The target is RelE, the toxin of a bacterial toxin-antitoxin addiction module. The site centres on one face of a helix and spreads onto a neighbouring helix, a short strand and the N-terminal tail.

The target's sequence is: MSSSRKIPAIFYRNESGSEPVREWLKTLDKADRQTVGEDIAYVQYKWPIGKPRVDHLRGPIWEVRSKIGNRIARVLFAVEESEMILLHAFVKKTQQTNPADIELATKRLKEWINGQSN

The starting design, a 79-residue minibinder, is: EMKILKINEEIFVFVFAEKEGDKIYYVAIVFHLDDPLSAYYTIIKDGEKYTVKLRRSKNGFKLTDEEVKKVIEKLRKLQ

In silico complex, binder last:
């Protein structure tokens, strides 16, 4: 079926074996965790997709947003080799994504790509 | 569009359906709340028969047979 293209979601894993986005998800209560998971699954099925759920930030870095109560959860990701790599996540009350968050996601993506060559 | 199936207190399945002829093709993305892993299934409904296939699993995660039966039970109720 030509309509069955879906991309898997992969957690970035650092050298110690920790997966920061997975750990961050576990800090949310279960209702909020489910809401974030729904938005991630939506991107997995609909990619490529844009506003309002997904914004392009810088270079290969994109952001999916989830409304959790009166806050916005943001999950920074990239799509590499038809995989959605979950790089960094946070909750903020401001409308702007901090450049430091984008830089962290970019660094983690470079580490992921270099680790793939091993 | 997307349907959400609660399998138990920890496991949700996000389901997308497409009809083709007399068959329904489901993509089922599994989300475990306490251990969020990337796993998905394809499920083909042909009449009363459901064919379930694990397509991708990270870290070996998969639904138990009982959990798969619950998914099918819930899909029947969506009819």
């Amino acid at each position: 079926m030509s309509s069955s293209r879906k991309i898997p979601a992969i957690f970035y894993r650092n050298e110690s074996g920790s997966e920061p986005v997975r750990e961050w998800l576990k800090t949310l209560d279960k209702a909020d965790r489910q809401t974030v998971g729904e938005d991630i699954a939506y991107v997995q099925y609909k990619w490529p997709i844009g506003k309002p759920r997904v914004d392009h930030l810088r270079g290969p870095i994109w952001e999916v947003r989830s409304k959790i109560g009166n806050r916005i959860a943001r999950v920074l990701f990239a799509v590499e080799e038809s995989e959605m790599i979950l790089l960094h996540a946070f909750v903020k009350k401001t409308q702007q994504t901090n450049p430091a968050d984008i830089e962290l996601a970019t660094k983690r993506l470079k580490e992921w790509i270099n680790g793939q060559s091993n | 569009e997307m349907k959400i199936l609660k399998i138990n207190e920890e496991i949700f399945v996000f389901v997308f359906a497409e009809k083709e002829g007399d068959k329904i093709y489901y993509v089922a993305i599994v989300f475990h709340l306490d251990d969020p892993l990337s796993a998905y299934y394809t499920i083909i409904k042909d009449g009363e028969k459901y064919t379930v296939k694990l397509r991708r699993s990270k870290n070996g995660f998969k639904l138990t047979d009982e959990e798969v039966k619950k998914v099918i039970e819930k899909l029947r109720k969506l009819q």

The binder lays a beta sheet across the target helix that carries Arg33, Gln34, Gly37, Glu38, Ala41 and Tyr45. Every structure and outcome here is computed, with no measurement behind it. Each variant is made from the reference, the best design so far, and compared with it. Swaps always name binder positions.

The binder's Phe31 rests against the target's Arg33 and Gly37. What does F31E do to binding? The effect is unfavourable: predicted binding suffers, and the variant cannot be placed reliably on the target. Glutamate might seem a good partner for arginine, but the ring probably serves better by covering the surface that glycine leaves exposed.

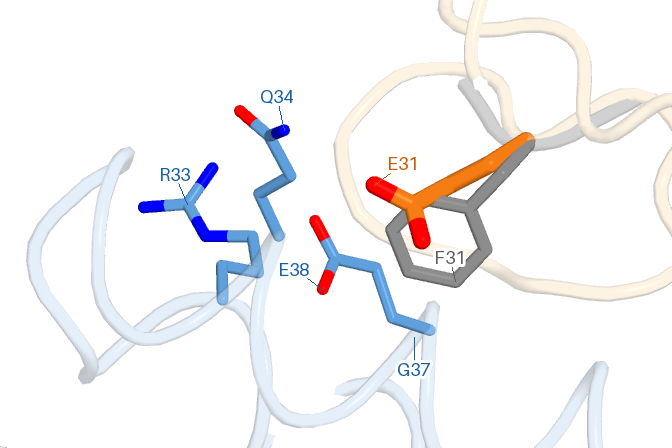
F31E is laid onto the reference pose, with the old side chain gray, the new one orange and the target's Arg33, Gln34, Gly37 and Glu38 blue. Only one of the repeated predictions is pictured each time, with dashes for its possible hydrogen bonds; the discussion ignores those that don't recur across predictions.

The binder's Phe16 touches the target's Ala41 and Tyr45, while its Glu20 and Tyr25 meet the target's Met1. Do F16L, E20R and Y25F together improve on the reference? No, predicted binding declines, and the arrangement of the complex is uncertain. Losing the ring at position 16 may matter, but the effects cannot be separated.

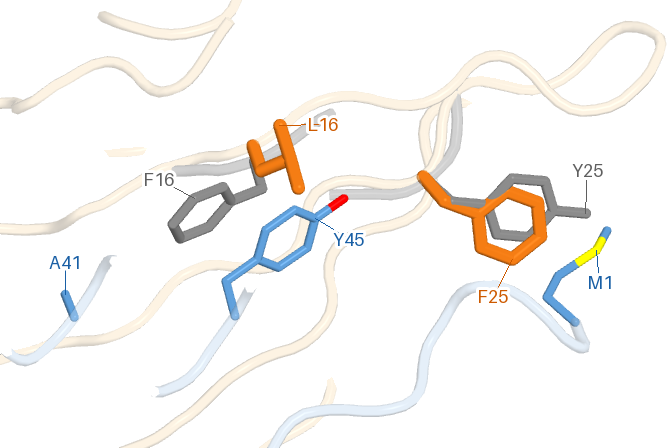
F16L and Y25F are laid onto the reference pose beside the target's Met1, Ala41 and Tyr45.

Tyr40, on the binder's fourth strand, has no consistent partner on the target. Is Y40D worse than the reference? No, it is predicted to be far better, and it becomes the reference. Asp40 lies against the target's Lys6 and forms a salt bridge with it, while the binder's Glu20 leaves the target's Met1. The gain may come from pairing the charges, from shedding a bulky ring, or both.

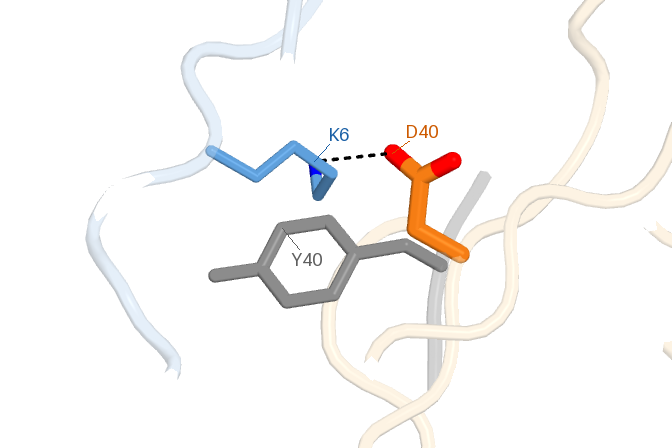
Y40D is shown with the target's Lys6.

The binder's Ile4, on the first strand, leans on the target's Glu38. How does I4Y affect binding? Very unfavourably: predicted binding falls sharply, and no dependable placement emerges. The longer, rigid tyrosine may not fit where the compact isoleucine does.

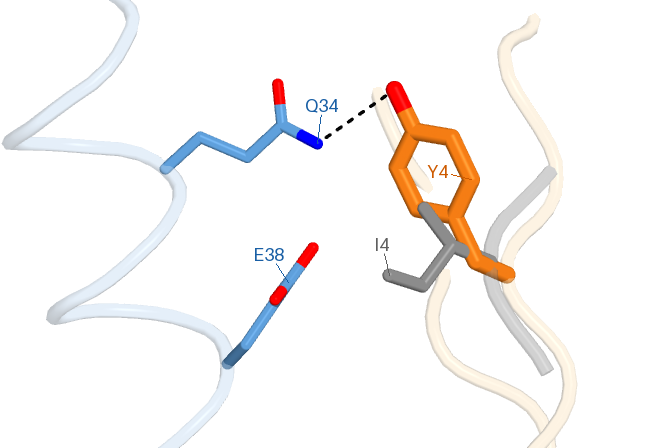
I4Y is shown near the target's Gln34 and Glu38.

Phe14, on the binder's second strand, covers the target's Gly37, Glu38 and Ala41. Does F14H improve binding? No, predicted binding declines steeply. Histidine touches the same residues, although the binder's Val27 loses the target's Tyr45. A smaller, more polar ring is probably a poor match for the nonpolar surface of glycine and alanine.

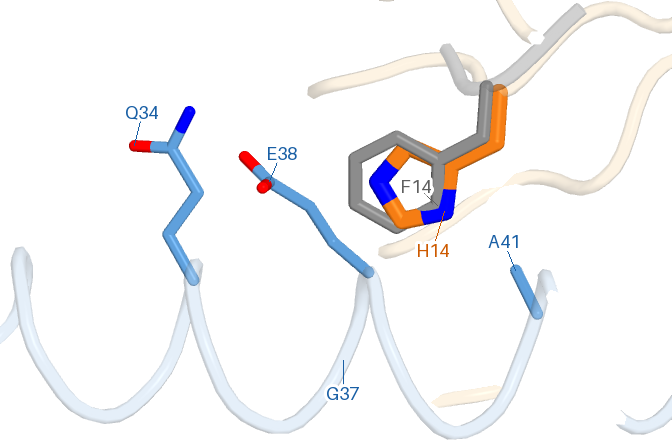
F14H faces the target's Gln34, Gly37, Glu38 and Ala41.

Further along that strand, the binder's Glu18 only grazes the target's Ser2, Ser3 and Tyr45. Is E18L worse than the reference? Yes, it is predicted to be far worse, with no trustworthy structure for the complex. Such light contacts hardly explain so large a loss, though leucine cannot hydrogen-bond to the nearby hydroxyl groups as glutamate could.

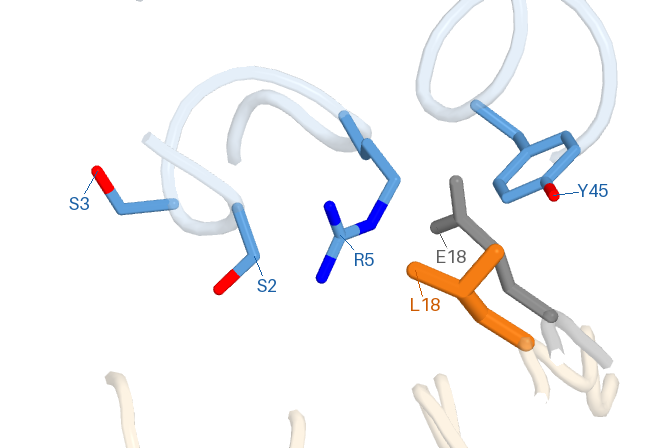
E18L is shown with the target's Ser2, Ser3, Arg5 and Tyr45.

Leu33, in a binder loop, touches the target's Lys30 and makes a backbone hydrogen bond to the target's Arg33. What is the effect of L33Q? It is unfavourable: modelled binding suffers. Glutamine keeps both contacts and adds a hydrogen bond to the Lys30 backbone, and the binder's Phe31 reaches the target's Gln34. However, the binder's Asp34 loses its salt bridge to Arg33, which may outweigh those additions.

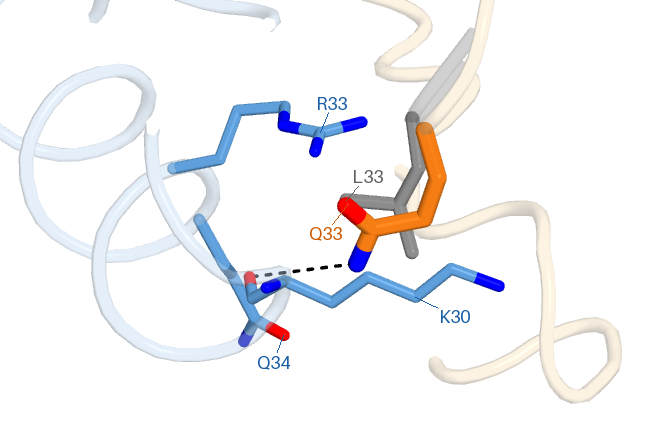
L33Q sits beside the target's Lys30, Arg33 and Gln34.

Pro36 begins the binder's fourth strand and touches the target's Leu25. Does P36A improve on the reference? Yes, predicted binding improves, and the swap is kept. Alanine still meets Leu25, while the binder's Asp34 moves its salt bridge from the target's Arg33 to Lys30, and its Asp35 trades a salt bridge with the target's Arg22 for a backbone hydrogen bond. The binder's Glu20 regains the target's Met1, and its Phe31 leaves the target's Gly37. Removing proline's backbone constraint may let the adjoining loop settle more comfortably.

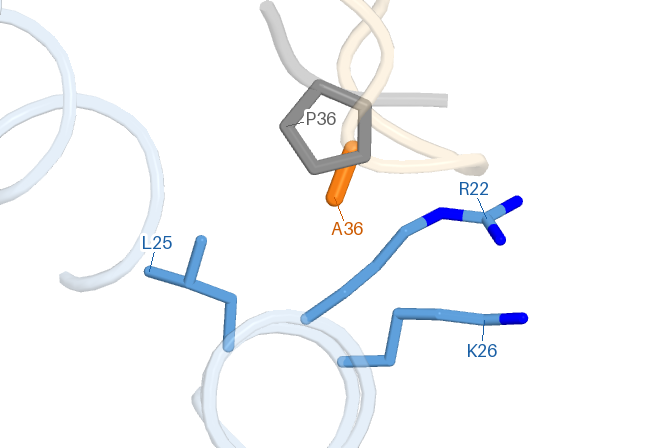
P36A is shown with the target's Arg22, Leu25 and Lys26.

The binder's Phe14 covers the central helix, its Asp34 pairs with the target's Lys30, and its Ala36 meets the target's Leu25. Is a variant with F14K, D34V and A36V worse? Yes, it is predicted to be far worse, and its position is unresolved. A charge on the nonpolar patch and the removal of a salt-bridging group are both plausible causes, but neither is isolated.

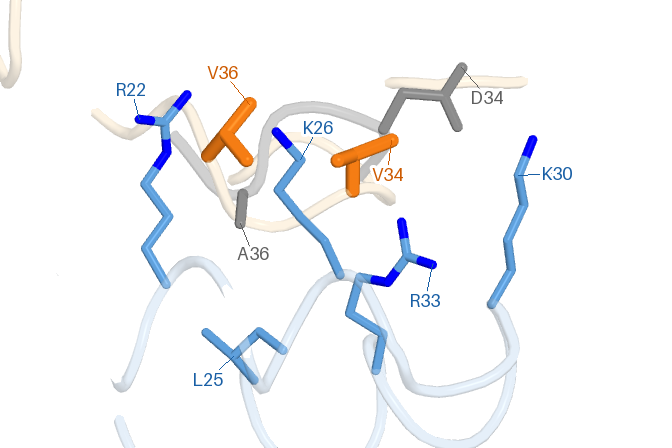
A36V and D34V are laid onto the reference pose near the target's Arg22, Leu25, Lys30 and Arg33.

What does F14Y do, adding just a hydroxyl to the ring over the target's Gly37, Glu38 and Ala41? The effect is unfavourable: predicted binding suffers. Tyrosine keeps those contacts and hydrogen-bonds to the backbone of the target's Gln34, while the binder's Phe31 returns to Gly37. Perhaps the new bond does not repay the cost of stripping water from the hydroxyl.

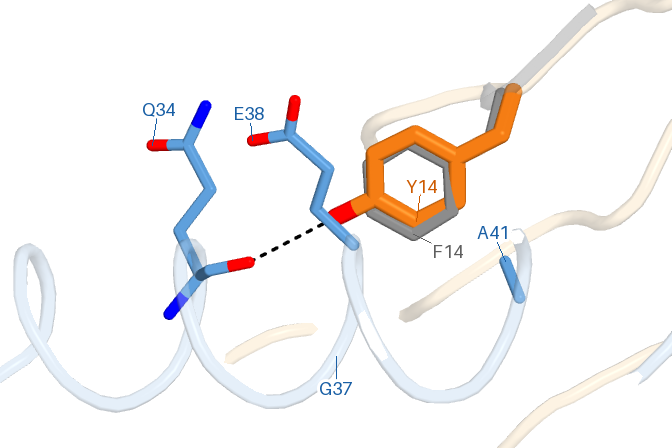
F14Y faces the target's Gln34, Gly37, Glu38 and Ala41.

Glu1, at the binder's N-terminus, makes no lasting contact with the target. Does E1G improve binding? No, predicted binding is on a par, and the reference stays. Glycine finds no partner either, and the binder's Glu20 slips off the target's Met1 at no evident cost. This terminal side chain seems to contribute little.

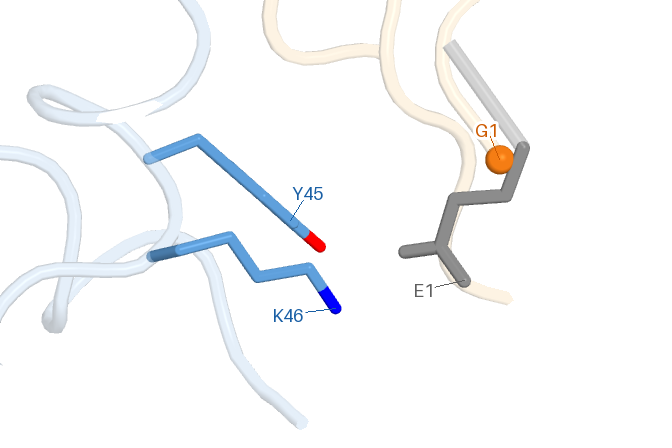
E1G is shown with the target's Tyr45 and Lys46.

The binder's Leu37, on the fourth strand, just brushes the target's Arg22. Is L37K worse than the reference? Yes, it is predicted to be far worse, and no convincing complex forms in the model. Bringing a positive charge close to arginine probably causes repulsion, so even a lightly engaged position can restrict the choice of side chain.

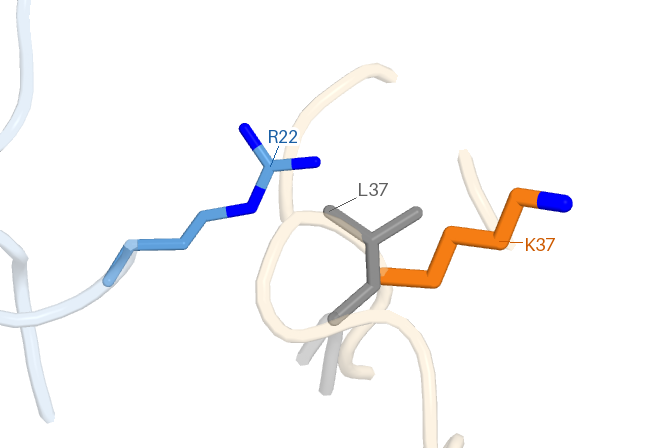
L37K is laid onto the reference pose next to the target's Arg22.

The binder's Phe14 lies against the target's acidic Glu38 as well as Gly37 and Ala41. How does F14R affect binding? Very unfavourably: predicted binding drops a long way, and the placement is unreliable. Arginine could in principle pair with glutamate, but this patch appears to prefer a nonpolar ring.

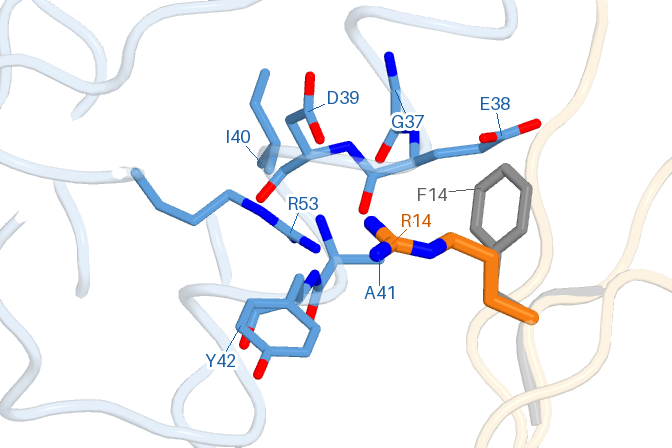
F14R is laid onto the reference pose among target residues including Gly37, Glu38 and Ala41.

Met2, in the binder's opening loop, also rests on the target's Glu38. Does M2Y improve on the reference? No, predicted binding declines severely, leaving no clear picture of the new contacts. Flexible methionine may follow the surface in a way that a stiff ring cannot.

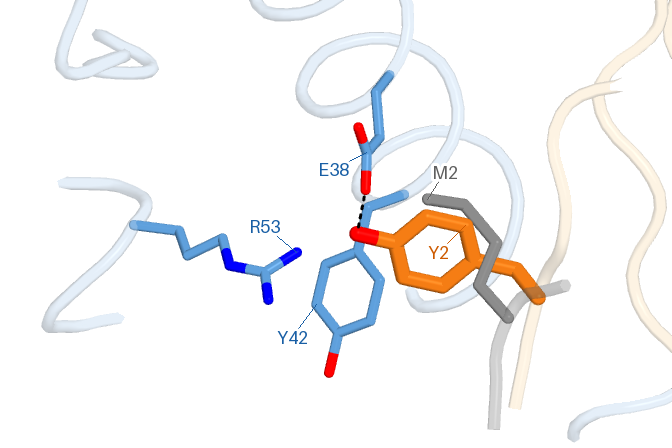
M2Y is shown with the target's Glu38, Tyr42 and Arg53.

Is M2F, which replaces the same methionine against the target's Glu38 with a ring lacking the hydroxyl, worse than the reference? Yes, it too is predicted to be far worse and cannot be positioned with confidence. Since both rings fare badly, bulk or rigidity is a likelier cause than the hydroxyl.

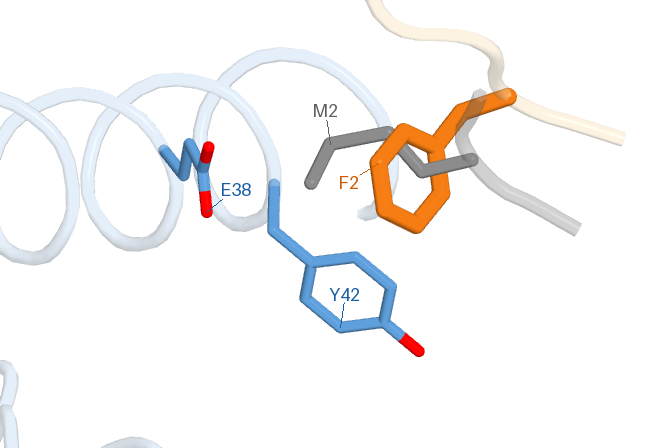
M2F is shown with the target's Glu38 and Tyr42.

The binder's Phe12, on the second strand, touches the target's Gln34. What is the effect of F12V? It is favourable: predicted binding improves, and this variant becomes the reference. Valine still touches Gln34, the binder's Phe14 now reaches it too, and its Leu37 settles against the target's Arg22. Valine suits beta strands, and its smaller size may leave the neighbouring Phe14 more room.

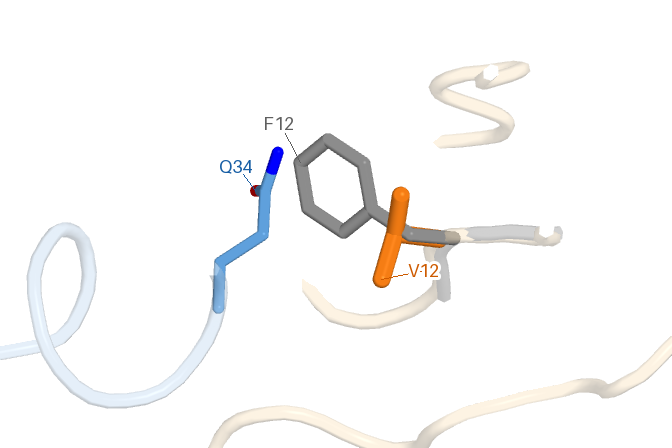
F12V sits beside the target's Gln34.

The binder's Phe14 now spans the target's Gln34, Gly37, Glu38 and Ala41, its Leu33 meets the target's Arg33 and Gln34, and its loop residue Lys58 pairs with the target's Glu19, close to the target's positive Arg13. Do F14N, L33S and K58N together improve binding? No, predicted binding declines. Asn14 keeps only Glu38 and Ala41, Ser33 adds the target's Lys30, and Asn58 rests on the target's Phe11. The binder's Met2 also shifts from the target's Glu38 to Tyr42. Poorer coverage at position 14 is a reasonable suspect, though any of the swaps could contribute.

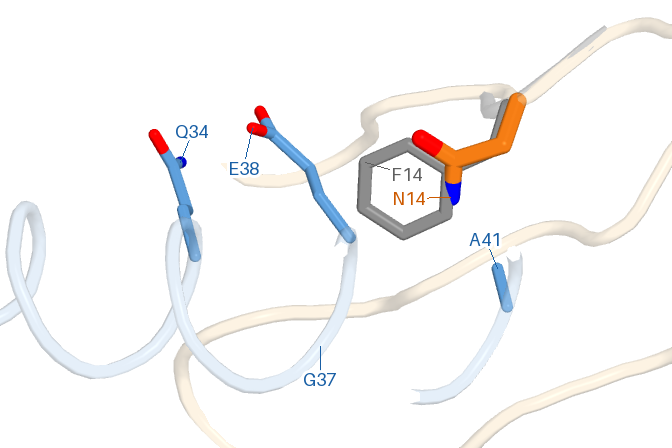
F14N faces the target's Gln34, Gly37, Glu38 and Ala41.

The binder's Ser38 and Arg55, on the fourth and fifth strands, have no regular target partners, while its Lys58 lies by the target's Glu19 and Arg13. Is a variant with S38F, R55Y and K58N worse? No, it is predicted to be better, and all three swaps are kept. Phe38 nestles against the target's Ala9, Phe11, Gly37 and Ile40, Asn58 touches Phe11 and hydrogen-bonds to the Ala9 backbone, and Tyr55 remains unengaged. Elsewhere, the binder's Glu18 hydrogen-bonds to the target's Ser2, and its Phe31 and Ala36 gain the target's Gly37 and Arg22, respectively. Filling a nonpolar patch and removing a charge near Arg13 may both help, but no single swap can take the credit.

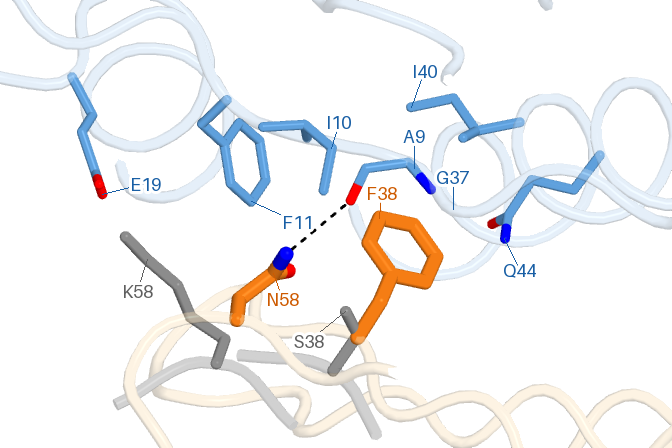
K58N and S38F are shown with target residues including Ala9, Phe11, Glu19, Gly37 and Ile40.

In this reference, the binder's Asp40 hydrogen-bonds to the target's Gln44. What does D40S do? The effect is neutral: predicted binding is about the same, so aspartate stays. Serine only skims the target's Pro8 and Gln44. The binder's Asn59 gains a hydrogen bond to the target's Glu19, while its Ile4, Phe14 and Glu18 lose the target's Glu38, Gln34 and Ser2, respectively. Being small and polar may therefore matter more at position 40 than being charged.

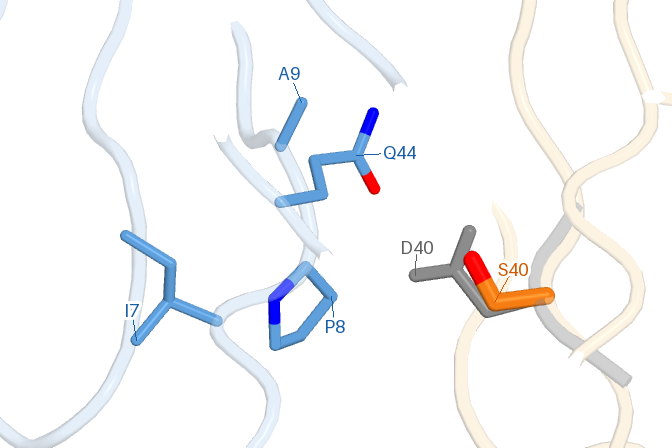
D40S is shown with the target's Ile7, Pro8, Ala9 and Gln44.

The best design of the series carries F12V, P36A, S38F, Y40D, R55Y and K58N. It is predicted to bind far better than the starting design, and its interface is modelled with confidence.

Its sequence is: EMKILKINEEIVVFVFAEKEGDKIYYVAIVFHLDDALFADYTIIKDGEKYTVKLYRSNNGFKLTDEEVKKVIEKLRKLQ

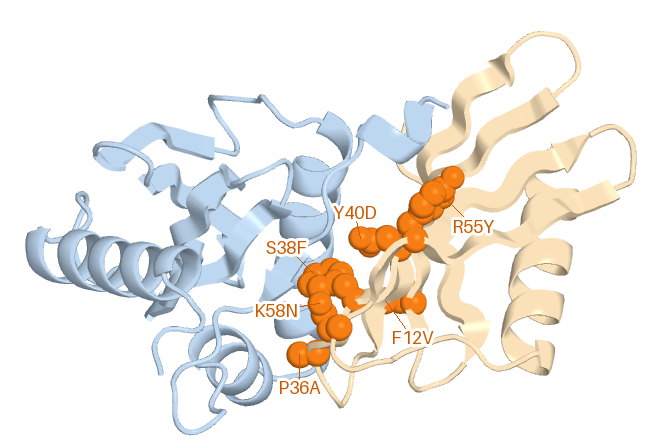
The whole complex shows the target in pale blue and the binder in pale orange, with side chains that differ from the start as orange spheres.

What, then, does RelE want from a binder? The predictions favour nonpolar cover for the target helix around Gly37 and Ala41, supplied by the binder's Phe14 and Phe31. Its Phe38 extends that cover to the target's Ala9, Phe11 and Ile40, with a neutral Asn58 nearby, although these two are supported only as part of a group of swaps. Around this core, the predictions favour modest side chains on the binder: valine at 12, alanine at 36, and aspartate or serine at 40. They also favour keeping its Leu33 in the loop and its Glu18 within hydrogen-bonding reach of the target's Ser2 and Tyr45.

The binder changes they disfavour are aromatic rings at 2 and 4, polar or charged groups at 14, glutamate at 31, leucine at 18, and lysine at 37 beside the target's Arg22. At binder positions 14 and 33, they prefer the nonpolar side chain even when a polar replacement adds a hydrogen bond.